The target is a bacterial CBS domain-containing protein.

Target sequence: MKLIELLEKKQNTEIYKINMNKTVRDAIEMFNKLRIGSLIVEDNNSKLQGIVTERDVLYKCDSYDGNPKDMKIADIMTPKEELFIATKDERLNYAMRVMTNKRVRHLPIIDEDEDRLLGILSIGDILKEVFEESEAEVKVLREYIKNPYGINI

Starting minibinder sequence: NKERFARVMAVLMRLYARAKRRVKELREEGGEDSEEEVEELEALMDLLEFLFEEAVERWKEAQ

Co-folded model of the target and the binder:
Amino acid sequence: MKLIELLEKKQNTEIYKINMNKTVRDAIEMFNKLRIGSLIVEDNNSKLQGIVTERDVLYKCDSYDGNPKDMKIADIMTPKEELFIATKDERLNYAMRVMTNKRVRHLPIIDEDEDRLLGILSIGDILKEVFEESEAEVKVLREYIKNPYGINI
Amino acid sequence: NKERFARVMAVLMRLYARAKRRVKELREEGGEDSEEEVEELEALMDLLEFLFEEAVERWKEAQ
């Protein structure tokens, strides 16, 4: 199965964005309001700068000496130069192997010809496609993947 | 929360066993088209093992 095919099956493929100069507080508000686990980070010219996730908030704000919610997203995001990405014509096994080997839970999918983001796949999206399990089991894993320690906003 | 991680571990073990059983079935059938499905299932098994190992470490820390 090609990754573009999985993206097309995904009902909610909206790409949510936040400016890199916004704060962790702003990102948390968006995660909760939109019920999403990741945001595309852009600069003031709408150029891709990175991706920030709920996991980034959980793991990267612990060592900050000030109020963690006042940290800038640019300081905790995965910058675009460090992103592991896939193209739309890559296959599902490639995505799973990247997620496993690089220990990433989200994989941006691009159109190489346009250098354009088409969507973001999560481990949860993959599990939902492959297993066709009862919603309860998939829901348990999706909640764990999204928020391993069960920390609510 | 130790119980939360134990529940995740149980689900992961079940899904892993299902994938492993399917690989065994496909290899016994031996069709050309099954090779791609086996590769996907083996990649899935590795992903599930990664998640399981992570859950185990968190379960140990939760005490």
């Amino acid at each position: 199965m090609k990754l573009i095919e999985l993206l097309e099956k995904k009902q909610n493929t909206e790409i949510y964005k936040i400016n890199m100069n916004k704060t962790v507080r702003d990102a948390i508000e968006m995660f909760n309001k939109l019920r999403i686990g990741s945001l595309i980070v852009e600069d003031n010219n709408s150029k891709l700068q990175g991706i920030v996730t709920e996991r980034d908030v959980l793991y990267k704000c612990d060592s900050y000496d000030g109020n963690p919610k006042d940290m800038k997203i640019a300081d905790i995001m995965t910058p675009k130069e460090e992103l592991f990405i896939a193209t739309k014509d890559e296959r599902l096994n490639y995505a799973m192997r990247v997620m496993t080997n690089k220990r990433v839970r989200h994989l941006p999918i691009i159109d190489e010809d346009e250098d354009r983001l088409l969507g973001i796949l999560s481990i949860g999206d993959i599990l939902k496609e492959v297993f066709e399990e009862s919603e309860a089991e998939v829901k348990v894993l999706r909640e764990y993947i999204k928020n391993p320690y069960g920390i609510n906003i | 929360n130790k119980e939360r991680f134990a529940r995740v571990m149980a689900v992961l073990m079940r899904l892993y066993a299902r994938a492993k059983r399917r690989v065994k079935e496909l290899r016994e059938e031996g069709g050309e088209d099954s090779e791609e499905e086996v590769e996907e299932l083996e990649a899935l098994m590795d992903l599930l093992e990664f998640l399981f190992e992570e859950a185990v470490e968190r379960w140990k820390e939760a005490q």

All structures and binding effects described here were predicted by computation, not measured.

## Variant 1

The first substitutions in the binder were Leu12 to Phe, Leu47 to Tyr and Arg58 to Trp. Leu12 had rested on the target's Leu141, Leu47 on Met96 and Ile123, and Arg58 had hydrogen-bonded to Tyr144 and Tyr149. Together they were a large setback for predicted binding against the starting design, which remained the reference. No reliable binding arrangement emerged, perhaps because the rings did not fit.

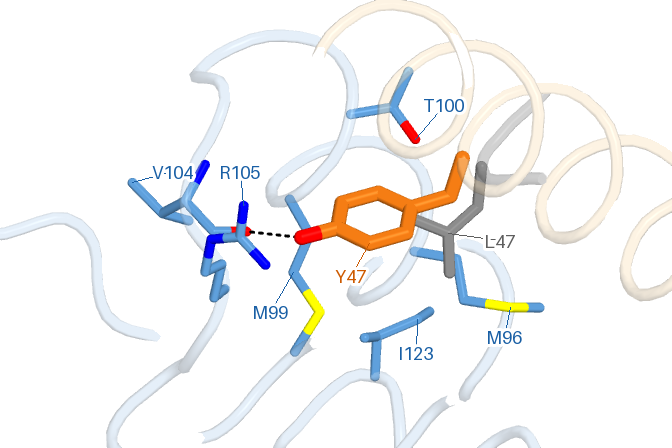
Binder Leu47 to Tyr near target Met96, Thr100 and Ile123, with the old side chain gray, the new one orange and target residues blue. Only one of the repeated predictions is pictured each time, with dashes for its possible hydrogen bonds; some don't hold up in repeat predictions, and the text doesn't count them.

## Variant 2

Next came Arg18 to Tyr, Ala43 to Ile and Asp46 to Glu. Arg18 had touched the target's Phe131, Ala43 had nestled against Asn93, Met96 and Arg97, and Asp46 had formed a salt bridge with Arg97. The binder became weaker in the model. Tyr18 and Ile43 kept the same partners, while binder Glu39 took over the bridge to Arg97. Crowding at position 43 may have contributed.

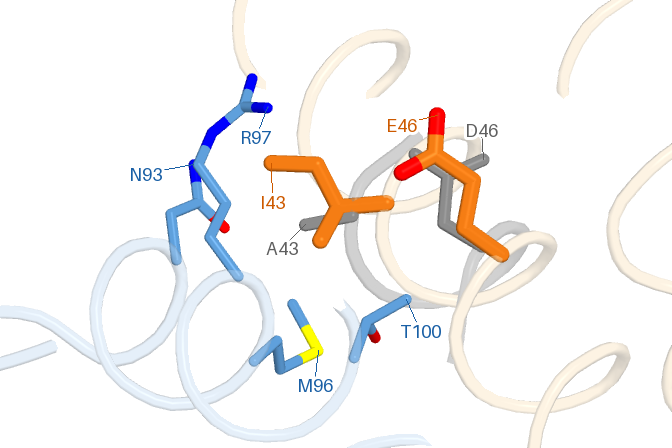
Ala43 to Ile and Asp46 to Glu beside target Asn93, Met96 and Arg97.

## Variant 3

This variant combined Arg4 to Ser, Leu12 to Ile and Leu44 to Phe. Arg4 had hydrogen-bonded to the target backbone at Asn147 and Pro148, Leu12 had met Leu141, and Leu44 had lain against Met96, Val130 and Phe131. Predicted recognition was poorer. Phe44 additionally reached Ile126 and Leu127, but that apparently did not offset the other changes, including Ser4's loss of contact.

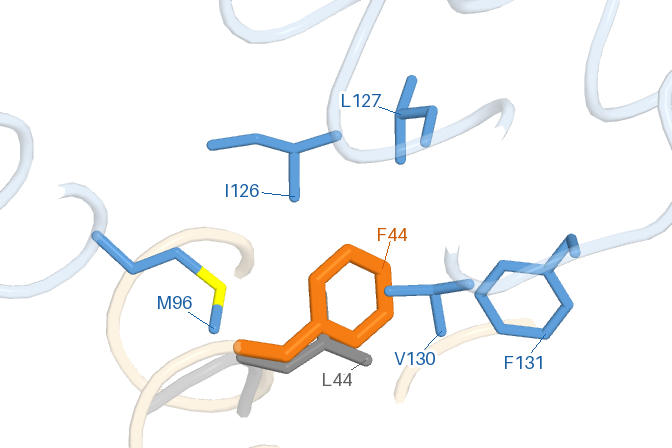
Leu44 to Phe among target Met96, Ile126, Leu127, Val130 and Phe131.

## Variant 4

The substitutions were Phe5 to Met, Glu42 to Ala and Glu54 to Lys. Phe5 had leaned on the target's Tyr144 and Tyr149, Glu42 had grazed Arg97, and Glu54 had paired with Arg105 and Tyr144. This was a weaker predicted binder than the reference. Met5 kept only Tyr144, and Lys54 replaced a salt bridge with a positive charge near Arg105, a plausible source of repulsion.

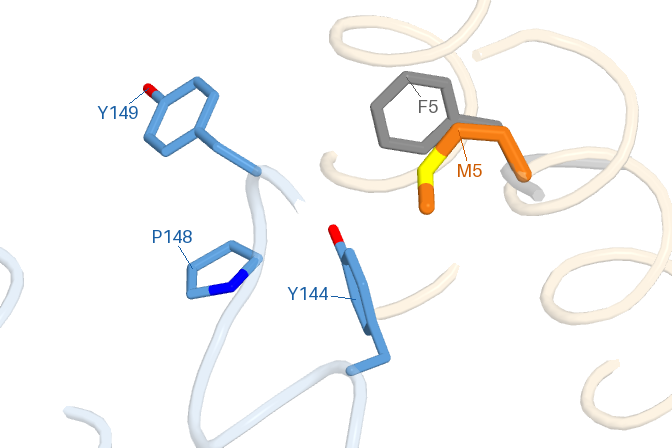
Phe5 to Met near target Tyr144, Pro148 and Tyr149.

## Variant 5

Phe5 to Arg came with Glu40 to Leu and Ala43 to Met. Phe5 had contacted the two target tyrosines, Glu40 had hydrogen-bonded to Met1's backbone, and Ala43 had faced Asn93, Met96 and Arg97. Computed affinity went down. Met43 kept its neighbors, but Arg5 found no steady partner and Leu40, now on Met96, had no side-chain oxygen for hydrogen bonding. Either loss could have mattered.

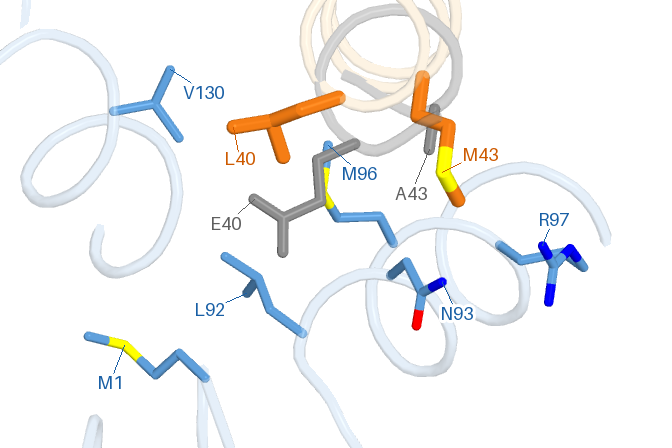
Ala43 to Met and Glu40 to Leu near target Met1, Asn93, Met96 and Arg97.

## Variant 6

Here the changes were Phe5 to Ile, Glu36 to Arg and Leu44 to Phe. Phe5 had met the target's tyrosines, Glu36 had bridged to Arg91, and Leu44 had covered Met96, Val130 and Phe131. The model suggested that they hindered recognition. Phe44 again spread across more hydrophobic surface, but Ile5 and Arg36 lost contact. Reversing the charge opposite Arg91 was a likely cost.

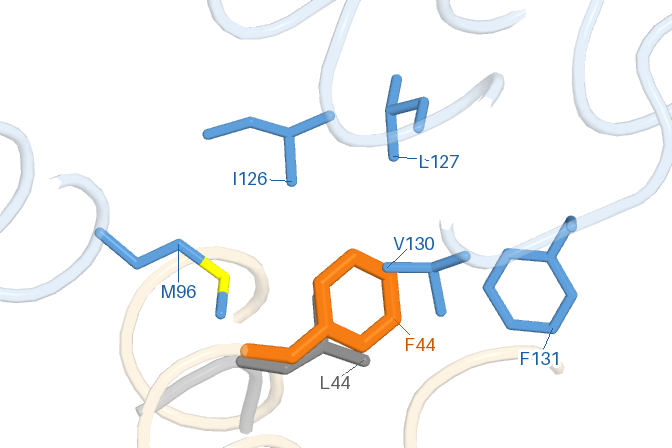
Leu44 to Phe against target Met96, Leu127, Val130 and Phe131.

## Variant 7

This set comprised Leu15 to Ile, Glu39 to Asp and Ala43 to Ser. Leu15 had touched the target's Phe131, Glu39 had brushed Asn93 and Arg97, and Ala43 had sat against those two and Met96. The change was neutral for predicted binding, so the reference stayed. Asp39 bonded to Asn93 and Arg97, Ile15 moved to Leu127 and Glu133, and Ser43 kept only Met96. Gains and losses may have balanced.

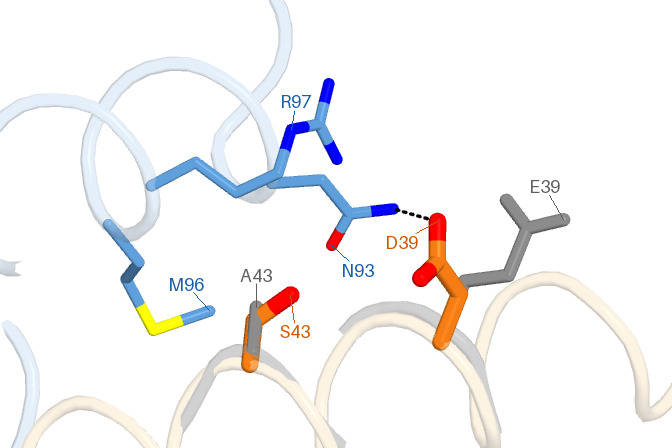
Ala43 to Ser and Glu39 to Asp beside target Asn93, Met96 and Arg97.

## Variant 8

Glu40 to Asp was combined with Phe50 to Tyr and Glu54 to Leu. Glu40 had contacted the target's Met1, Leu92 and Asn93, Phe50 had rested on Thr100 and Arg103, and Glu54 had bonded to Arg105 and Tyr144. The binder became tighter in the model, and this variant became the reference.

Asp40 hydrogen-bonded to Asn93's backbone. Tyr50 kept the ring's packing and added a hydrogen bond to Arg103's backbone, while Leu54 traded polar contacts for hydrophobic contact with Ile145. Each was a plausible gain, though none was tested alone.

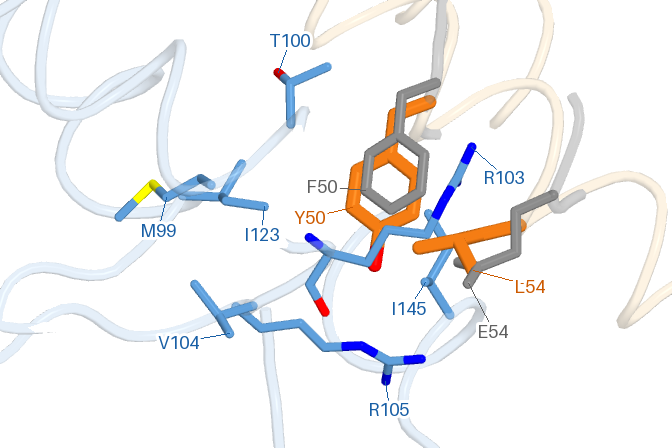
Phe50 to Tyr and Glu54 to Leu near target Thr100, Arg103, Arg105 and Ile145.

## Variant 9

The new reference received Leu15 to Val, Tyr50 to Phe and Ala55 to Met. Leu15 had lain against the target's Leu127 and Glu133, Tyr50 had bonded to Arg103's backbone, and Ala55 had touched Tyr144. Predicted recognition was much poorer. Val15 shifted to Phe131, and Phe50 packed more widely but lost the hydrogen bond. That loss, or Met55's extra bulk against Tyr144, could have been responsible.

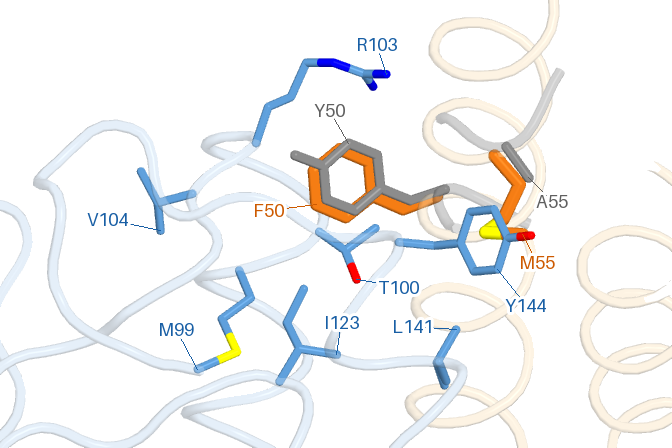
Tyr50 to Phe and Ala55 to Met near target Thr100, Arg103 and Tyr144.

## Variant 10

Next were Glu39 to Thr, Leu41 to Met and Trp59 to Tyr. Glu39 had hydrogen-bonded to the target's Asn93, Leu41 had met Phe131, and Trp59 had made a backbone hydrogen bond with Tyr144. The result was a weaker predicted binder. Thr39 touched Asn93 without bonding, Met41 only skimmed Val130, and Tyr59 lost contact, so several small losses may have added up.

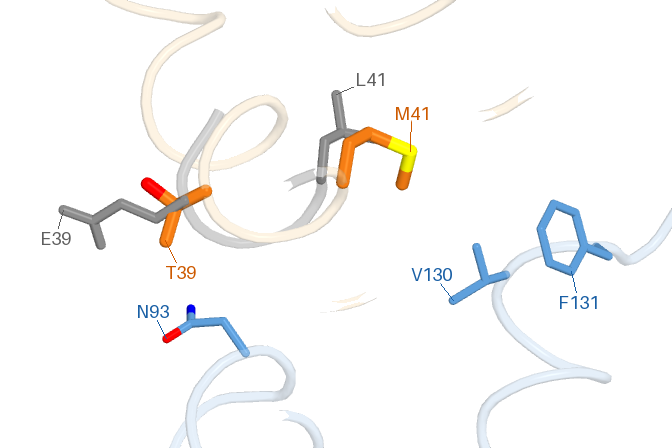
Glu39 to Thr and Leu41 to Met beside target Asn93, Val130 and Phe131.

## Variant 11

This variant carried Asp40 to Gln, Ala43 to Asn and Ala55 to Gly. Asp40 had bonded to the target's Asn93 backbone, Ala43 had faced Asn93, Met96 and Arg97, and Ala55 had touched Tyr144. Modelled affinity fell. Gln40 moved to Met96, Asn43 bonded to Asn93, and Gly55 made a backbone hydrogen bond with Tyr144. The binder also shifted, suggesting the new side chains suited its original position less well.

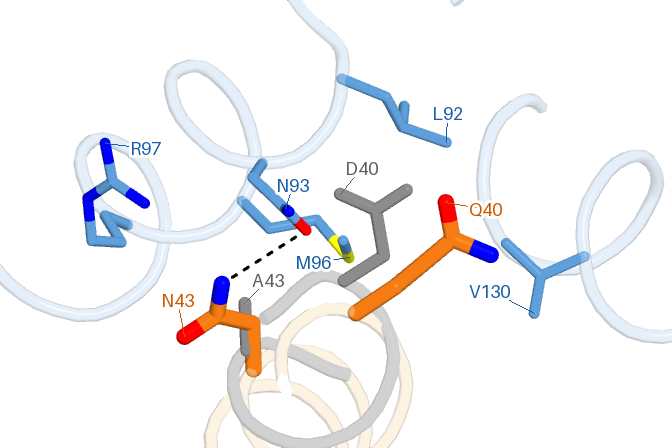
Ala43 to Asn and Asp40 to Gln near target Asn93, Met96 and Arg97.

## Variant 12

The substitutions were Arg4 to Met, Arg7 to Leu and Leu44 to Ala. Arg4 had rested on the target's Tyr144, Arg7 had contacted Glu137 and Val140, and Leu44 had met Met96 and Phe131. The model suggested essentially no effect on recognition, and the reference was retained. Leu7 kept Val140 but lost the salt bridge, and Ala44 kept Phe131. Binder Leu15 and Ala19 also reached Phe131, perhaps compensating.

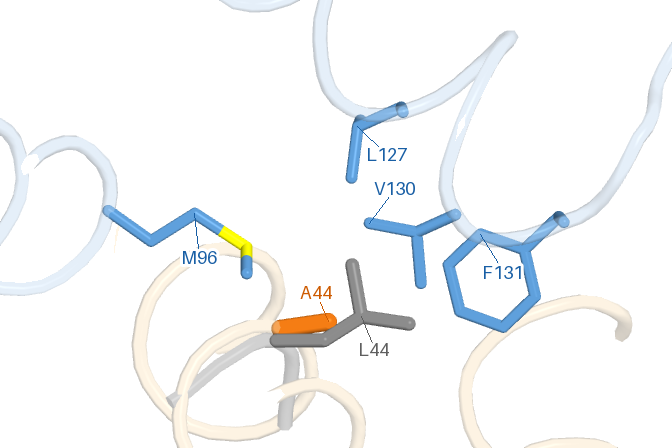
Leu44 to Ala facing target Met96, Val130 and Phe131.

## Variant 13

Arg7 to Lys came with Glu36 to Tyr and Ala55 to Tyr. Arg7 had bridged to the target's Glu137, Glu36 had bonded to Arg91 and Met1's backbone, and Ala55 had touched Tyr144. They were a major setback for predicted binding. Lys7 kept only Val140, and Tyr36 had no steady partner. Since Arg7 had seemed dispensable, the lost acid at 36 or the large ring at 55 was the likelier cause.

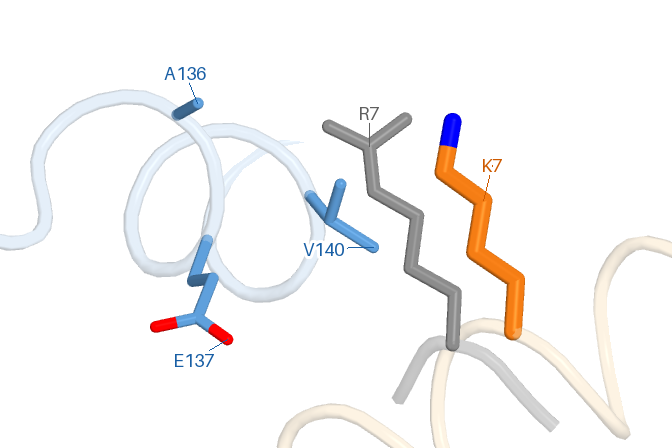
Arg7 to Lys near target Ala136, Glu137 and Val140.

## Variant 14

Here the changes were Leu15 to Met, Asp40 to Tyr and Leu54 to Gln. Leu15 had contacted the target's Leu127 and Glu133, Asp40 the Asn93 backbone, and Leu54 Ile145. The binder became far weaker in the model. No dependable complex was obtained, so contacts could not explain the result, although tyrosine may have been too bulky for Asp40's place.

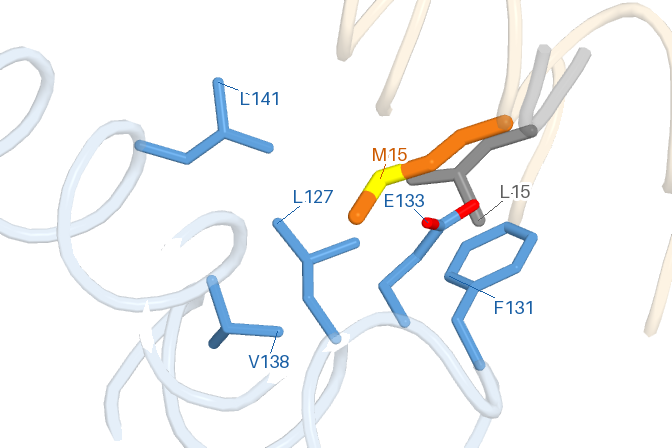
Leu15 to Met near target Leu127, Phe131 and Glu133.

## Variant 15

This set joined Ala43 to Asn, Leu44 to Ala and Leu54 to Ile. Ala43 had met the target's Asn93, Met96 and Arg97, Leu44 had touched Met96 and Phe131, and Leu54 had reached Ile145. Predicted recognition was much poorer. Asn43 kept only Met96, Ala44 only Phe131, and Ile54 moved to Arg105 and Tyr144. Ala44 had been tolerated earlier, which pointed toward Asn43 or Ile54, a branched residue less suited to helices.

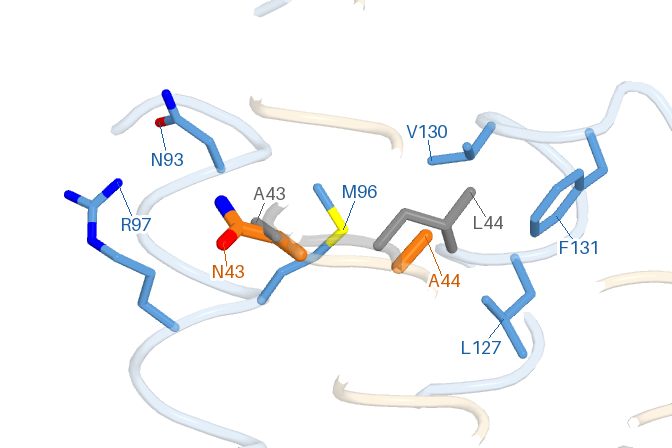
Ala43 to Asn and Leu44 to Ala near target Asn93, Met96, Arg97 and Phe131.

## Variant 16

Leu44 to Ala was now combined with Asp46 to Leu and Glu49 to Gly. Leu44 had lain against the target's Met96 and Phe131, Asp46 had grazed Thr100, and Glu49 had no steady partner. This was a stronger predicted binder and became the reference.

Ala44 retained Phe131, Leu46 only brushed Arg97 and Thr100, and Gly49 made no lasting contact. Elsewhere, binder Arg14 bridged to Glu137, Leu15 met Phe131 and Arg18 bonded to Ser134. The first helix may have settled better, but similar contacts had appeared in weaker variants, leaving the gain largely unexplained.

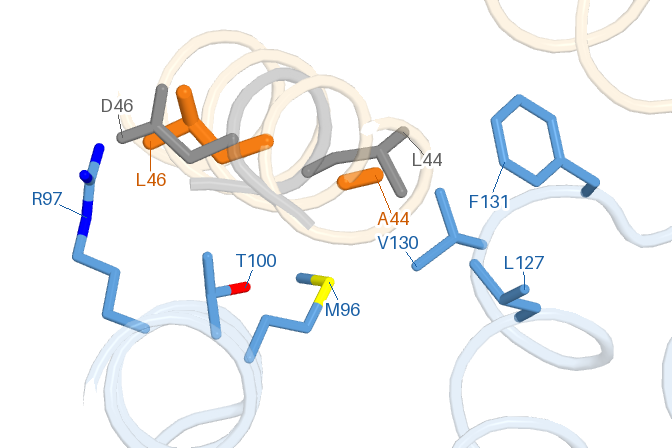
Leu44 to Ala and Asp46 to Leu near target Met96, Arg97, Thr100 and Phe131.

## Variant 17

The updated reference received Glu36 to Phe, Ala43 to Val and Leu46 to Lys. Glu36 had bonded to the target's Met1 and Arg91, Ala43 had faced Asn93, Met96 and Arg97, and Leu46 had skimmed Arg97 and Thr100. Computed affinity dropped sharply. Phe36 lost both partners, Val43 lost Asn93, and Lys46 barely reached Thr100. Removing an acid and adding a base probably suited this arginine-rich surface poorly.

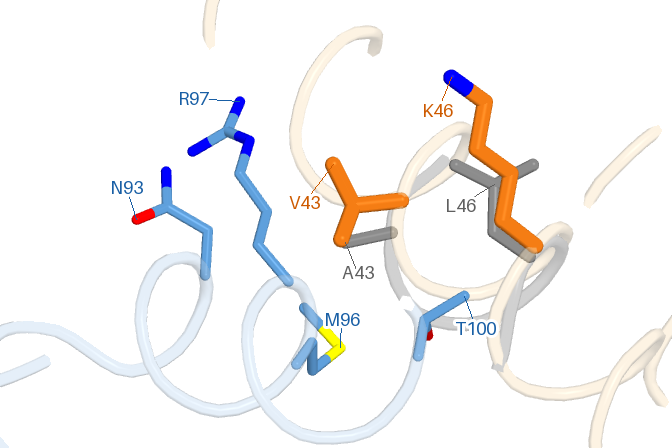
Ala43 to Val and Leu46 to Lys beside target Asn93, Met96, Arg97 and Thr100.

## Variant 18

The substitutions were Phe5 to Tyr, Arg18 to Leu and Leu54 to Gln. Phe5 had grazed the target's Tyr144, Arg18 had bonded to Ser134 and Glu137, and Leu54 had rested on Arg105. The model suggested little effect on recognition, so the reference stood. Tyr5 packed against Tyr144 and hydrogen-bonded to Pro148's backbone, possibly offsetting the faint contacts left to Leu18 and Gln54.

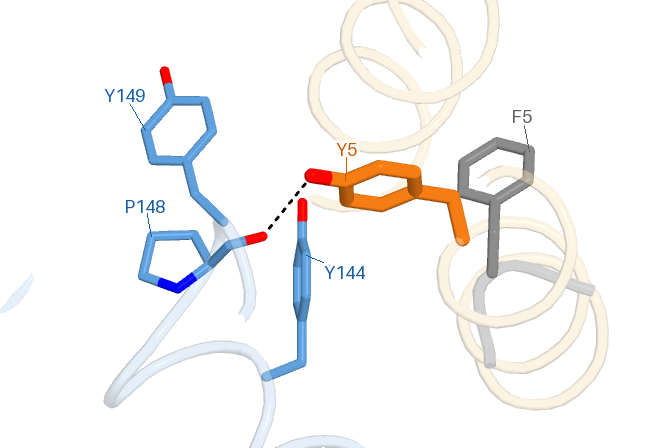
Phe5 to Tyr near target Tyr144, Pro148 and Tyr149.

## What the predictions favored

The best design was variant 16, predicted to bind far better than the start. It carried Glu40 to Asp, Phe50 to Tyr and Glu54 to Leu from variant 8, plus Leu44 to Ala, Asp46 to Leu and Glu49 to Gly.

Final sequence: NKERFARVMAVLMRLYARAKRRVKELREEGGEDSEEEVEDLEAAMLLLGYLFELAVERWKEAQ

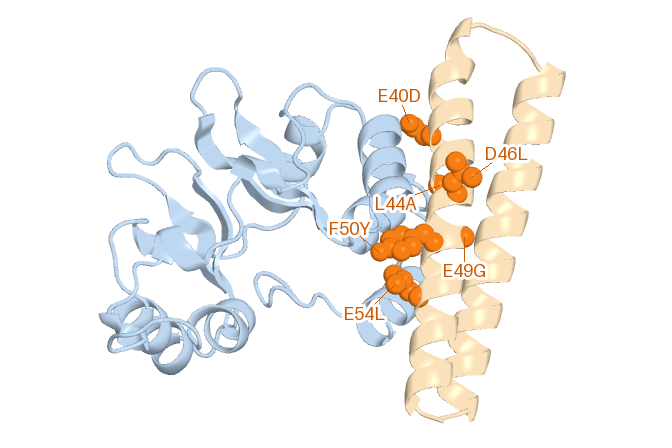
The final complex, with the target pale blue, the binder pale orange and side chains that differ from the start as orange spheres.

Substitutions always came in groups, so individual preferences remained inferences. The predictions favored a hydrophobic core, with binder Leu47, Leu48 and Leu51 covering the target's Met96, Ile123, Leu127, Phe131 and Ile145. On the first helix, Val8 met Tyr144, Val11 and Leu12 met Leu141, and Leu15 met Phe131.

Around that core, they favored an acid at binder position 36 for Arg91, a short acid at 40 for Asn93, and tyrosine at 50 for Arg103's backbone. Leucine served at 54, though glutamine was tolerated in one combination. Small residues suited 43, against Asn93, Met96 and Arg97, and 55, against Tyr144, where both larger residues and glycine appeared only in weaker variants. Alanine sufficed at 44.

The changes to avoid, by these predictions, were removing the acid at 36, putting anything larger than serine at 43, placing lysine at 46 or 54 near the target's arginines, and adding bulky rings to the core.